# Fitting a nanobody to a helical patch on a DUF3572 protein

An arginine stands out on the surface of this DUF3572 family protein from Lichenihabitans. Its long, charged side chain borders a helical patch rich in alanine, leucine and threonine, the site addressed by the nanobody described here. Every structure and binding effect below is a model's educated guess, and none was measured.

The target, possibly one domain of the full protein: MTKRPDMRPFATRSTAGPAALRLDAEALAATILTFLAADPDRLGDFLATSGITVDSIRDAAGQPGFATGILTFLASRDDLILELAAQERWRPEDLGTALVRLEGDRGWDGA

The starting nanobody: EVQLVESGGGLVQAGGSLRLSCVASGITISDSLLAWYRQPPGNERDWVATIYKERISYADSVKGRFTVSRDNAKNTLYLQMNSLEPEDTATYYCWDLWYDIWGQGTLVTVSS

Numbering runs sequentially along each chain, without an antibody scheme. Substitutions are always in the binder, and each variant was compared with the template, the best design up to that point.

At the start, the binder's CDR3 residues L97, W98 and Y99 lay around target L43, I57 and that arginine, R58. CDR2 followed the target helix bearing A30 and T34, while framework Y37 and W47 met target A37 and A38.

## Y52F/W98Y

Y52F/W98Y left the nanobody a much weaker predicted binder. F52 kept the tyrosine's contacts with target A30 and L33. Y98 still touched target R58 and A61, but lost the tryptophan's packing on target L33 and I57 and its backbone hydrogen bond to R58. That points to position 98, where a hydroxyl may suit the greasy surroundings poorly.

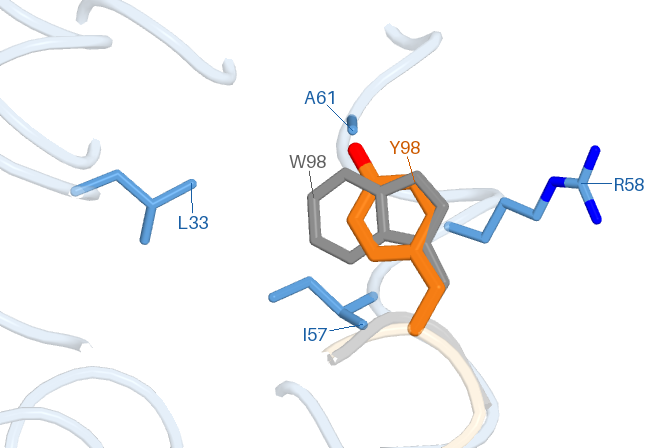
W98Y beside target L33, I57, R58 and A61, with the old side chain gray, the new one orange and target residues blue. In every panel, a dashed line is a polar contact in that particular model; a bond that most other predictions lack is treated as absent in the text.

## T50R/W98S

Applied to the same template, T50R/W98S yielded a far looser binder in the prediction, with no reliable pose. Serine could hardly replace a tryptophan spanning target L33 to A61, and arginine may have been too bulky where T50 had rested on target T34.

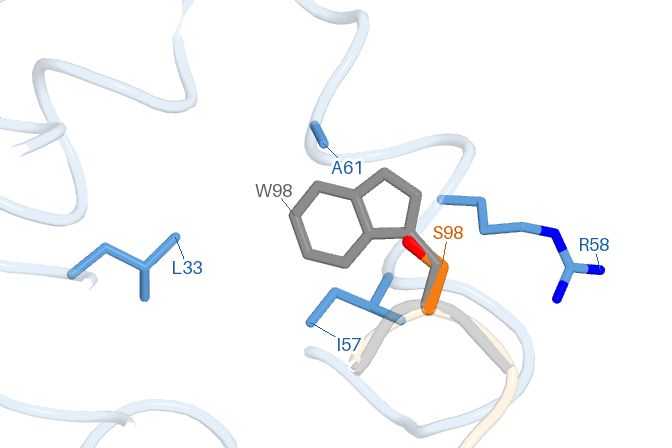
W98S overlaid on the template's pose, with target L33, I57, R58 and A61.

## L33F/R55M/S57L/Y99L

Versus the template, L33F/R55M/S57L/Y99L was probably much the weaker binder, and the model could not place it with confidence. The new side chains could form neither R55's salt bridge to target E88 nor S57's hydrogen bond to target Q87. The residues touching target A37 and R58 changed too, so the cause stayed unclear.

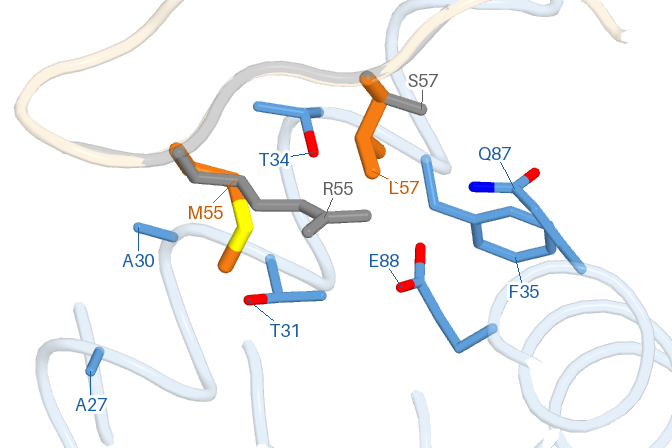
R55M/S57L on the template's pose, near target T31, T34, Q87 and E88.

## L33F/Y52R/W95F/L97A

The model said L33F/Y52R/W95F/L97A greatly weakened the interface, and it settled on no pose. W95 had only grazed the target. Likelier causes were shortening L97, which had reached target L43 and I57, or putting a charge where Y52 had covered target A30 and L33.

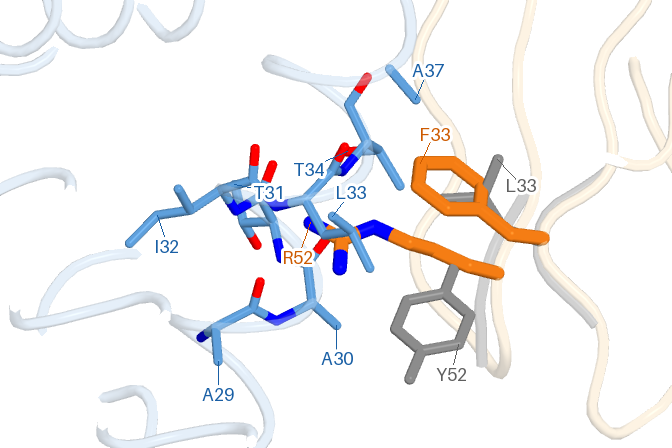
L33F/Y52R superimposed on the template's pose, with target A30, L33, T34 and A37.

## R55K/S57N

Given R55K/S57N, the model expected improved binding. K55 lay along target A27, A30 and T31, without the arginine's contact with T34 or its salt bridge to E88. N57 kept the hydrogen bond to target Q87, packed against target T34 and hydrogen-bonded to its backbone. The longer reach of asparagine plausibly outweighed the lost charge pair. This variant became the template.

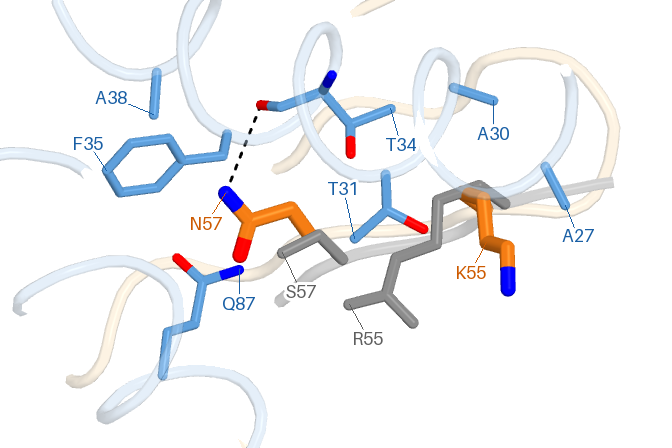
R55K/S57N with target A27, A30, T31, T34 and Q87.

## L97M/W98I

L97M/W98I made the nanobody a far weaker predicted binder, with no dependable placement. L97 had met target L43 and I57, and W98 had covered target I57, R58 and A61. Both replacements were hydrophobic, which suggests that shape mattered too: branched isoleucine lacks a ring's flat face.

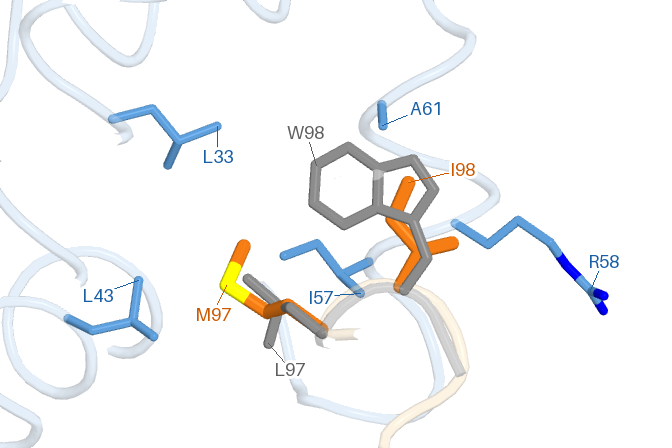
L97M/W98I among target L33, L43, I57, R58 and A61.

## Y99R/D100Y

Y99R/D100Y gave a much looser modelled binder whose pose was uncertain. Y99 had packed on target R58, and an arginine there would bring like charges together. Tyrosine also added bulk where D100 had touched target V54.

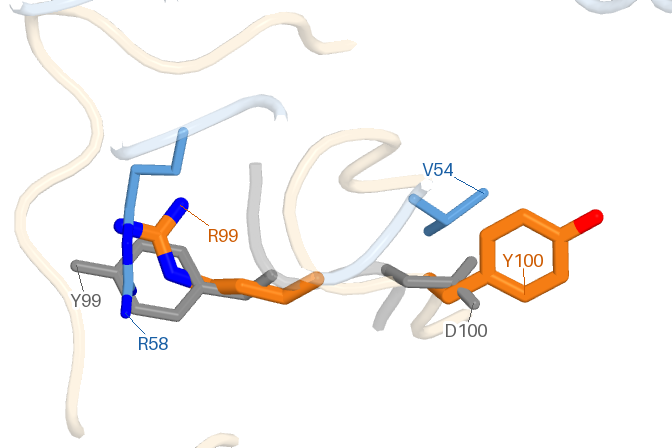
Y99R/D100Y next to target V54 and R58.

## T50A/Y99W

Against the template, T50A/Y99W was probably the stronger binder. A50 only brushed target T34 and A37, while W99 took over the packing on target R58. Elsewhere, binder K53 eased off target A30 and binder L97 off target I57. These contacts do not explain the gain, although a broader ring may stack better against arginine. Both substitutions were carried forward.

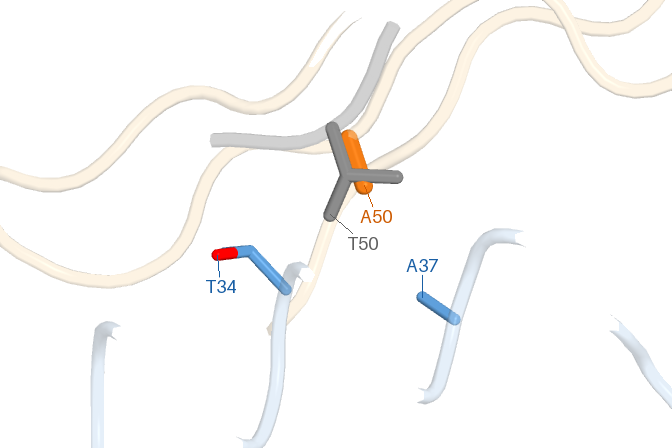
T50A beside target T34 and A37.

## I51L/L97N

According to the model, I51L/L97N sharply weakened the interface and left no trustworthy pose. I51 had scarcely reached target T34, whereas L97 had rested on target L43. A polar amide against that leucine seems the likelier problem.

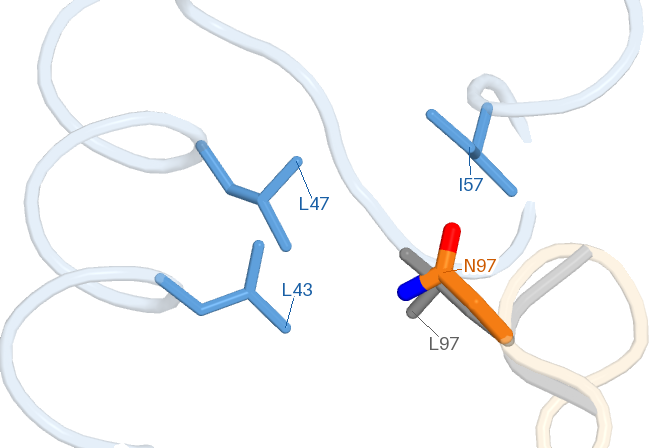
L97N laid onto the template's pose, with target L43, L47 and I57.

## A50T/K55R/W99Y/D100N

With A50T/K55R/W99Y/D100N, the model expected diminished binding. Three of these substitutions restored starting residues. T50 regained its packing on target T34, N100 settled against target V54, and Y99 still met target R58. R55 matched K55, which in this template packed on target A30, T31 and T34 and formed the salt bridge to E88. The contacts offer no clear reason for the decline.

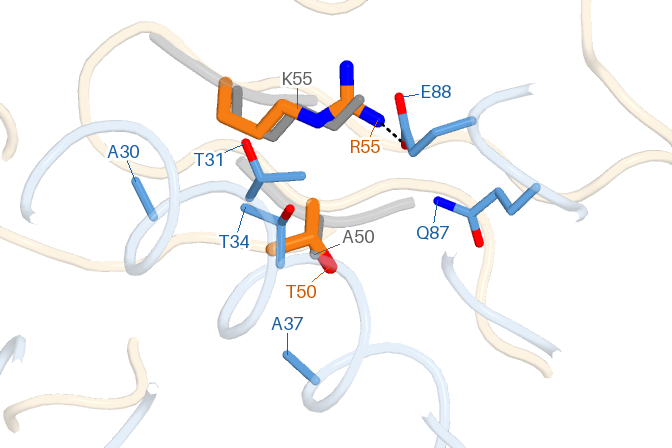
A50T/K55R with target A30, T31, T34, A37, Q87 and E88.

## L33N/N57H/W99D/D100I

L33N/N57H/W99D/D100I left a much weaker predicted binder, docked in a different pose. N33 touched target T34 in place of target L33 and A37. H57 lost the hydrogen bonds to target T34 and Q87 and merely skimmed A38. D99 hardly met target R58 despite its opposite charge. I100 packed on target L33 and R58, with a backbone hydrogen bond to the latter, but this apparently did not compensate.

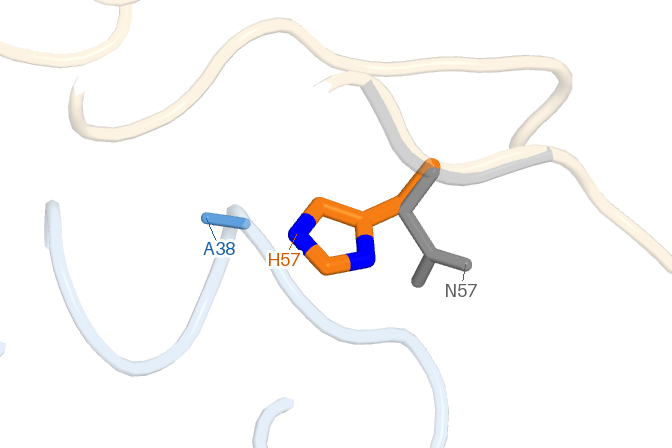
N57H near target A38, with the old binder laid onto the new pose.

## L33R/I51L/K53G/D100Q

On this template, L33R/I51L/K53G/D100Q produced a far looser predicted binder that could not be placed reliably. I51, K53 and D100 had been marginal contacts. Suspicion therefore falls on position 33, where a charge replaced leucine against the nonpolar target L33 and A37.

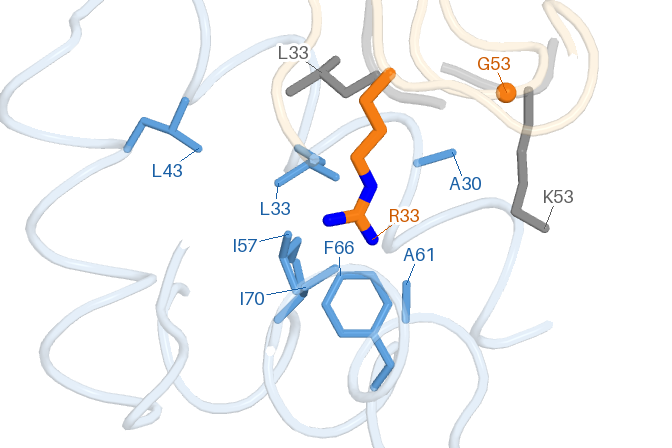
L33R/K53G overlaid on the template's pose, with target A30, L33, L43 and F66.

## A50E/I51L/Y52F/K55T

Compared with the template, A50E/I51L/Y52F/K55T was probably a much weaker binder, and its position was unresolved. Glutamate brought a charge close to target T34 and A37, while threonine could not reproduce K55's salt bridge to target E88. Either could have outweighed the milder changes at 51 and 52.

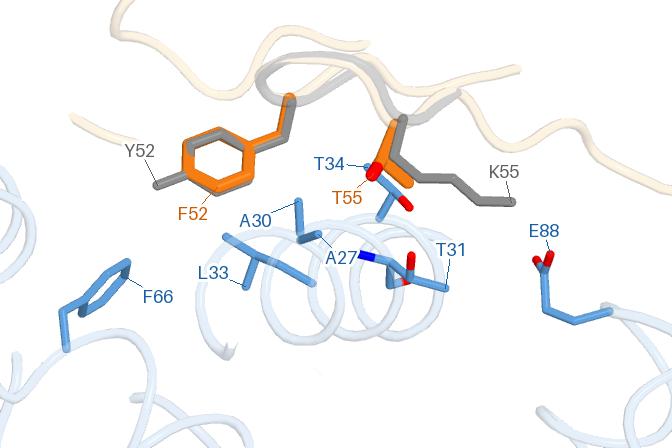
Y52F/K55T on the template's pose, near target A30, T31, L33, T34 and E88.

## L33H/I51T/Y52H/L97V

The model indicated that L33H/I51T/Y52H/L97V severely weakened the interface, with no convincing pose. Polar histidines replaced two residues that had packed on target L33, and valine shortened the side chain facing target L43. Together they probably eroded the hydrophobic contact.

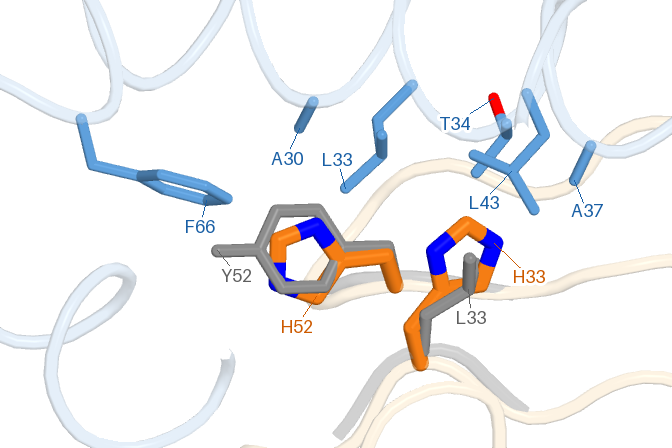
L33H/Y52H superimposed on the template's pose, with target A30, L33, T34 and A37.

## A50I/K53R/N57I/W98F

Given A50I/K53R/N57I/W98F, the model anticipated improved binding. I50 packed on target T34, A37 and A38, a stretch that alanine had at most brushed. Binder I57 gave up the asparagine's hydrogen bonds but stayed against target T34, and R53 remained peripheral.

F98 kept target I57, A61 and the backbone hydrogen bond to R58, while exchanging packing on R58 and F66 for target L33. Binder L33 also gained target T34, and L97 recovered target I57. Fuller nonpolar packing is a plausible explanation, though no single substitution can take the credit. All four entered the template.

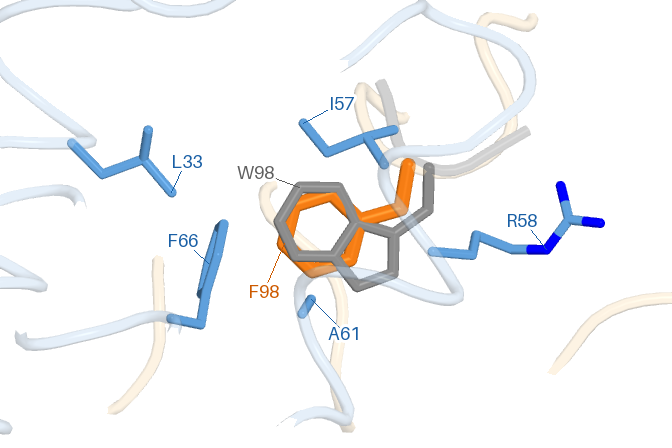
W98F among target L33, I57, R58, A61 and F66.

## Y52R/K55W

Y52R/K55W turned the template into a far weaker predicted binder with no credible pose. Arginine replaced the ring lying on target A30 and L33. Tryptophan could not form the salt bridge to target E88 and may have crowded the helix at T31 and T34.

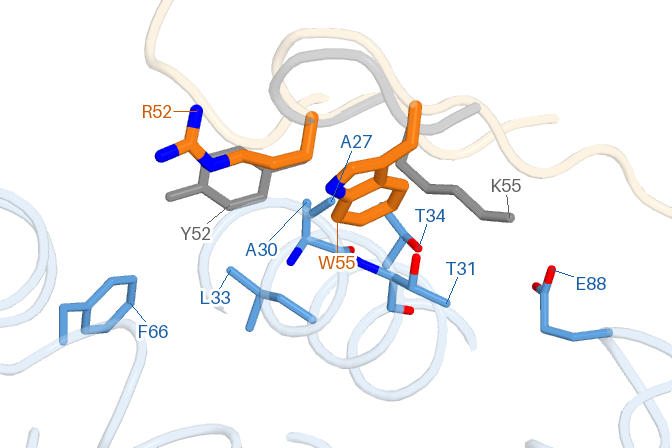
Y52R/K55W laid onto the template's pose, with target A30, T31, L33, T34 and E88.

## What the target wants from a binder

The best design carried T50I/K53R/R55K/S57I/W98F/Y99W relative to the start. It was predicted to bind far better, with a confidently modelled interface.

Its sequence: EVQLVESGGGLVQAGGSLRLSCVASGITISDSLLAWYRQPPGNERDWVAIIYREKIIYADSVKGRFTVSRDNAKNTLYLQMNSLEPEDTATYYCWDLFWDIWGQGTLVTVSS

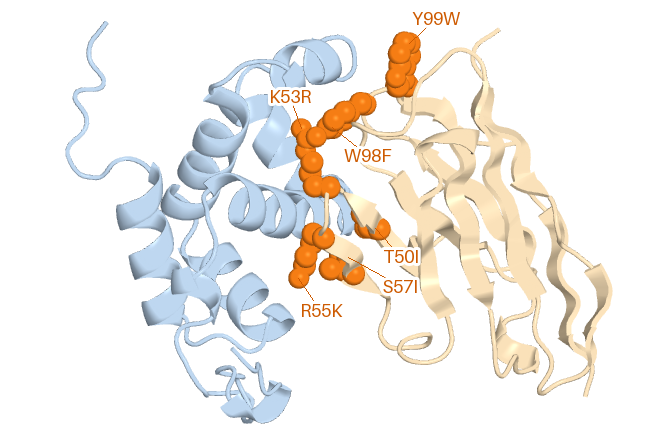
The final complex, with the target pale blue, the binder pale orange and side chains that differ from the start as orange spheres.

The predictions favored nonpolar cover for the target helix from A30 to A38, supplied by binder L33, W47, I50, Y52 and I57. Position 57 also accommodated an asparagine that hydrogen-bonded to the target. At the edge of the patch, they favored a long, positive side chain at 55, preferably lysine, within reach of target E88.

In CDR3, the model preferred leucine at 97 against target L43 and I57, and phenylalanine or tryptophan at 98, with its backbone hydrogen-bonded to target R58. At 99 it favored an aromatic ring against that arginine, with tryptophan in the best designs.

The predictions argued against charge at binder 33, 50, 52 or 99, against smaller or polar residues at 97, and against tyrosine or nonaromatic residues at 98. Every variant that replaced binder L33, Y52 or L97 fared far worse in the model. Because substitutions always came in groups, these preferences remain inferences about each position.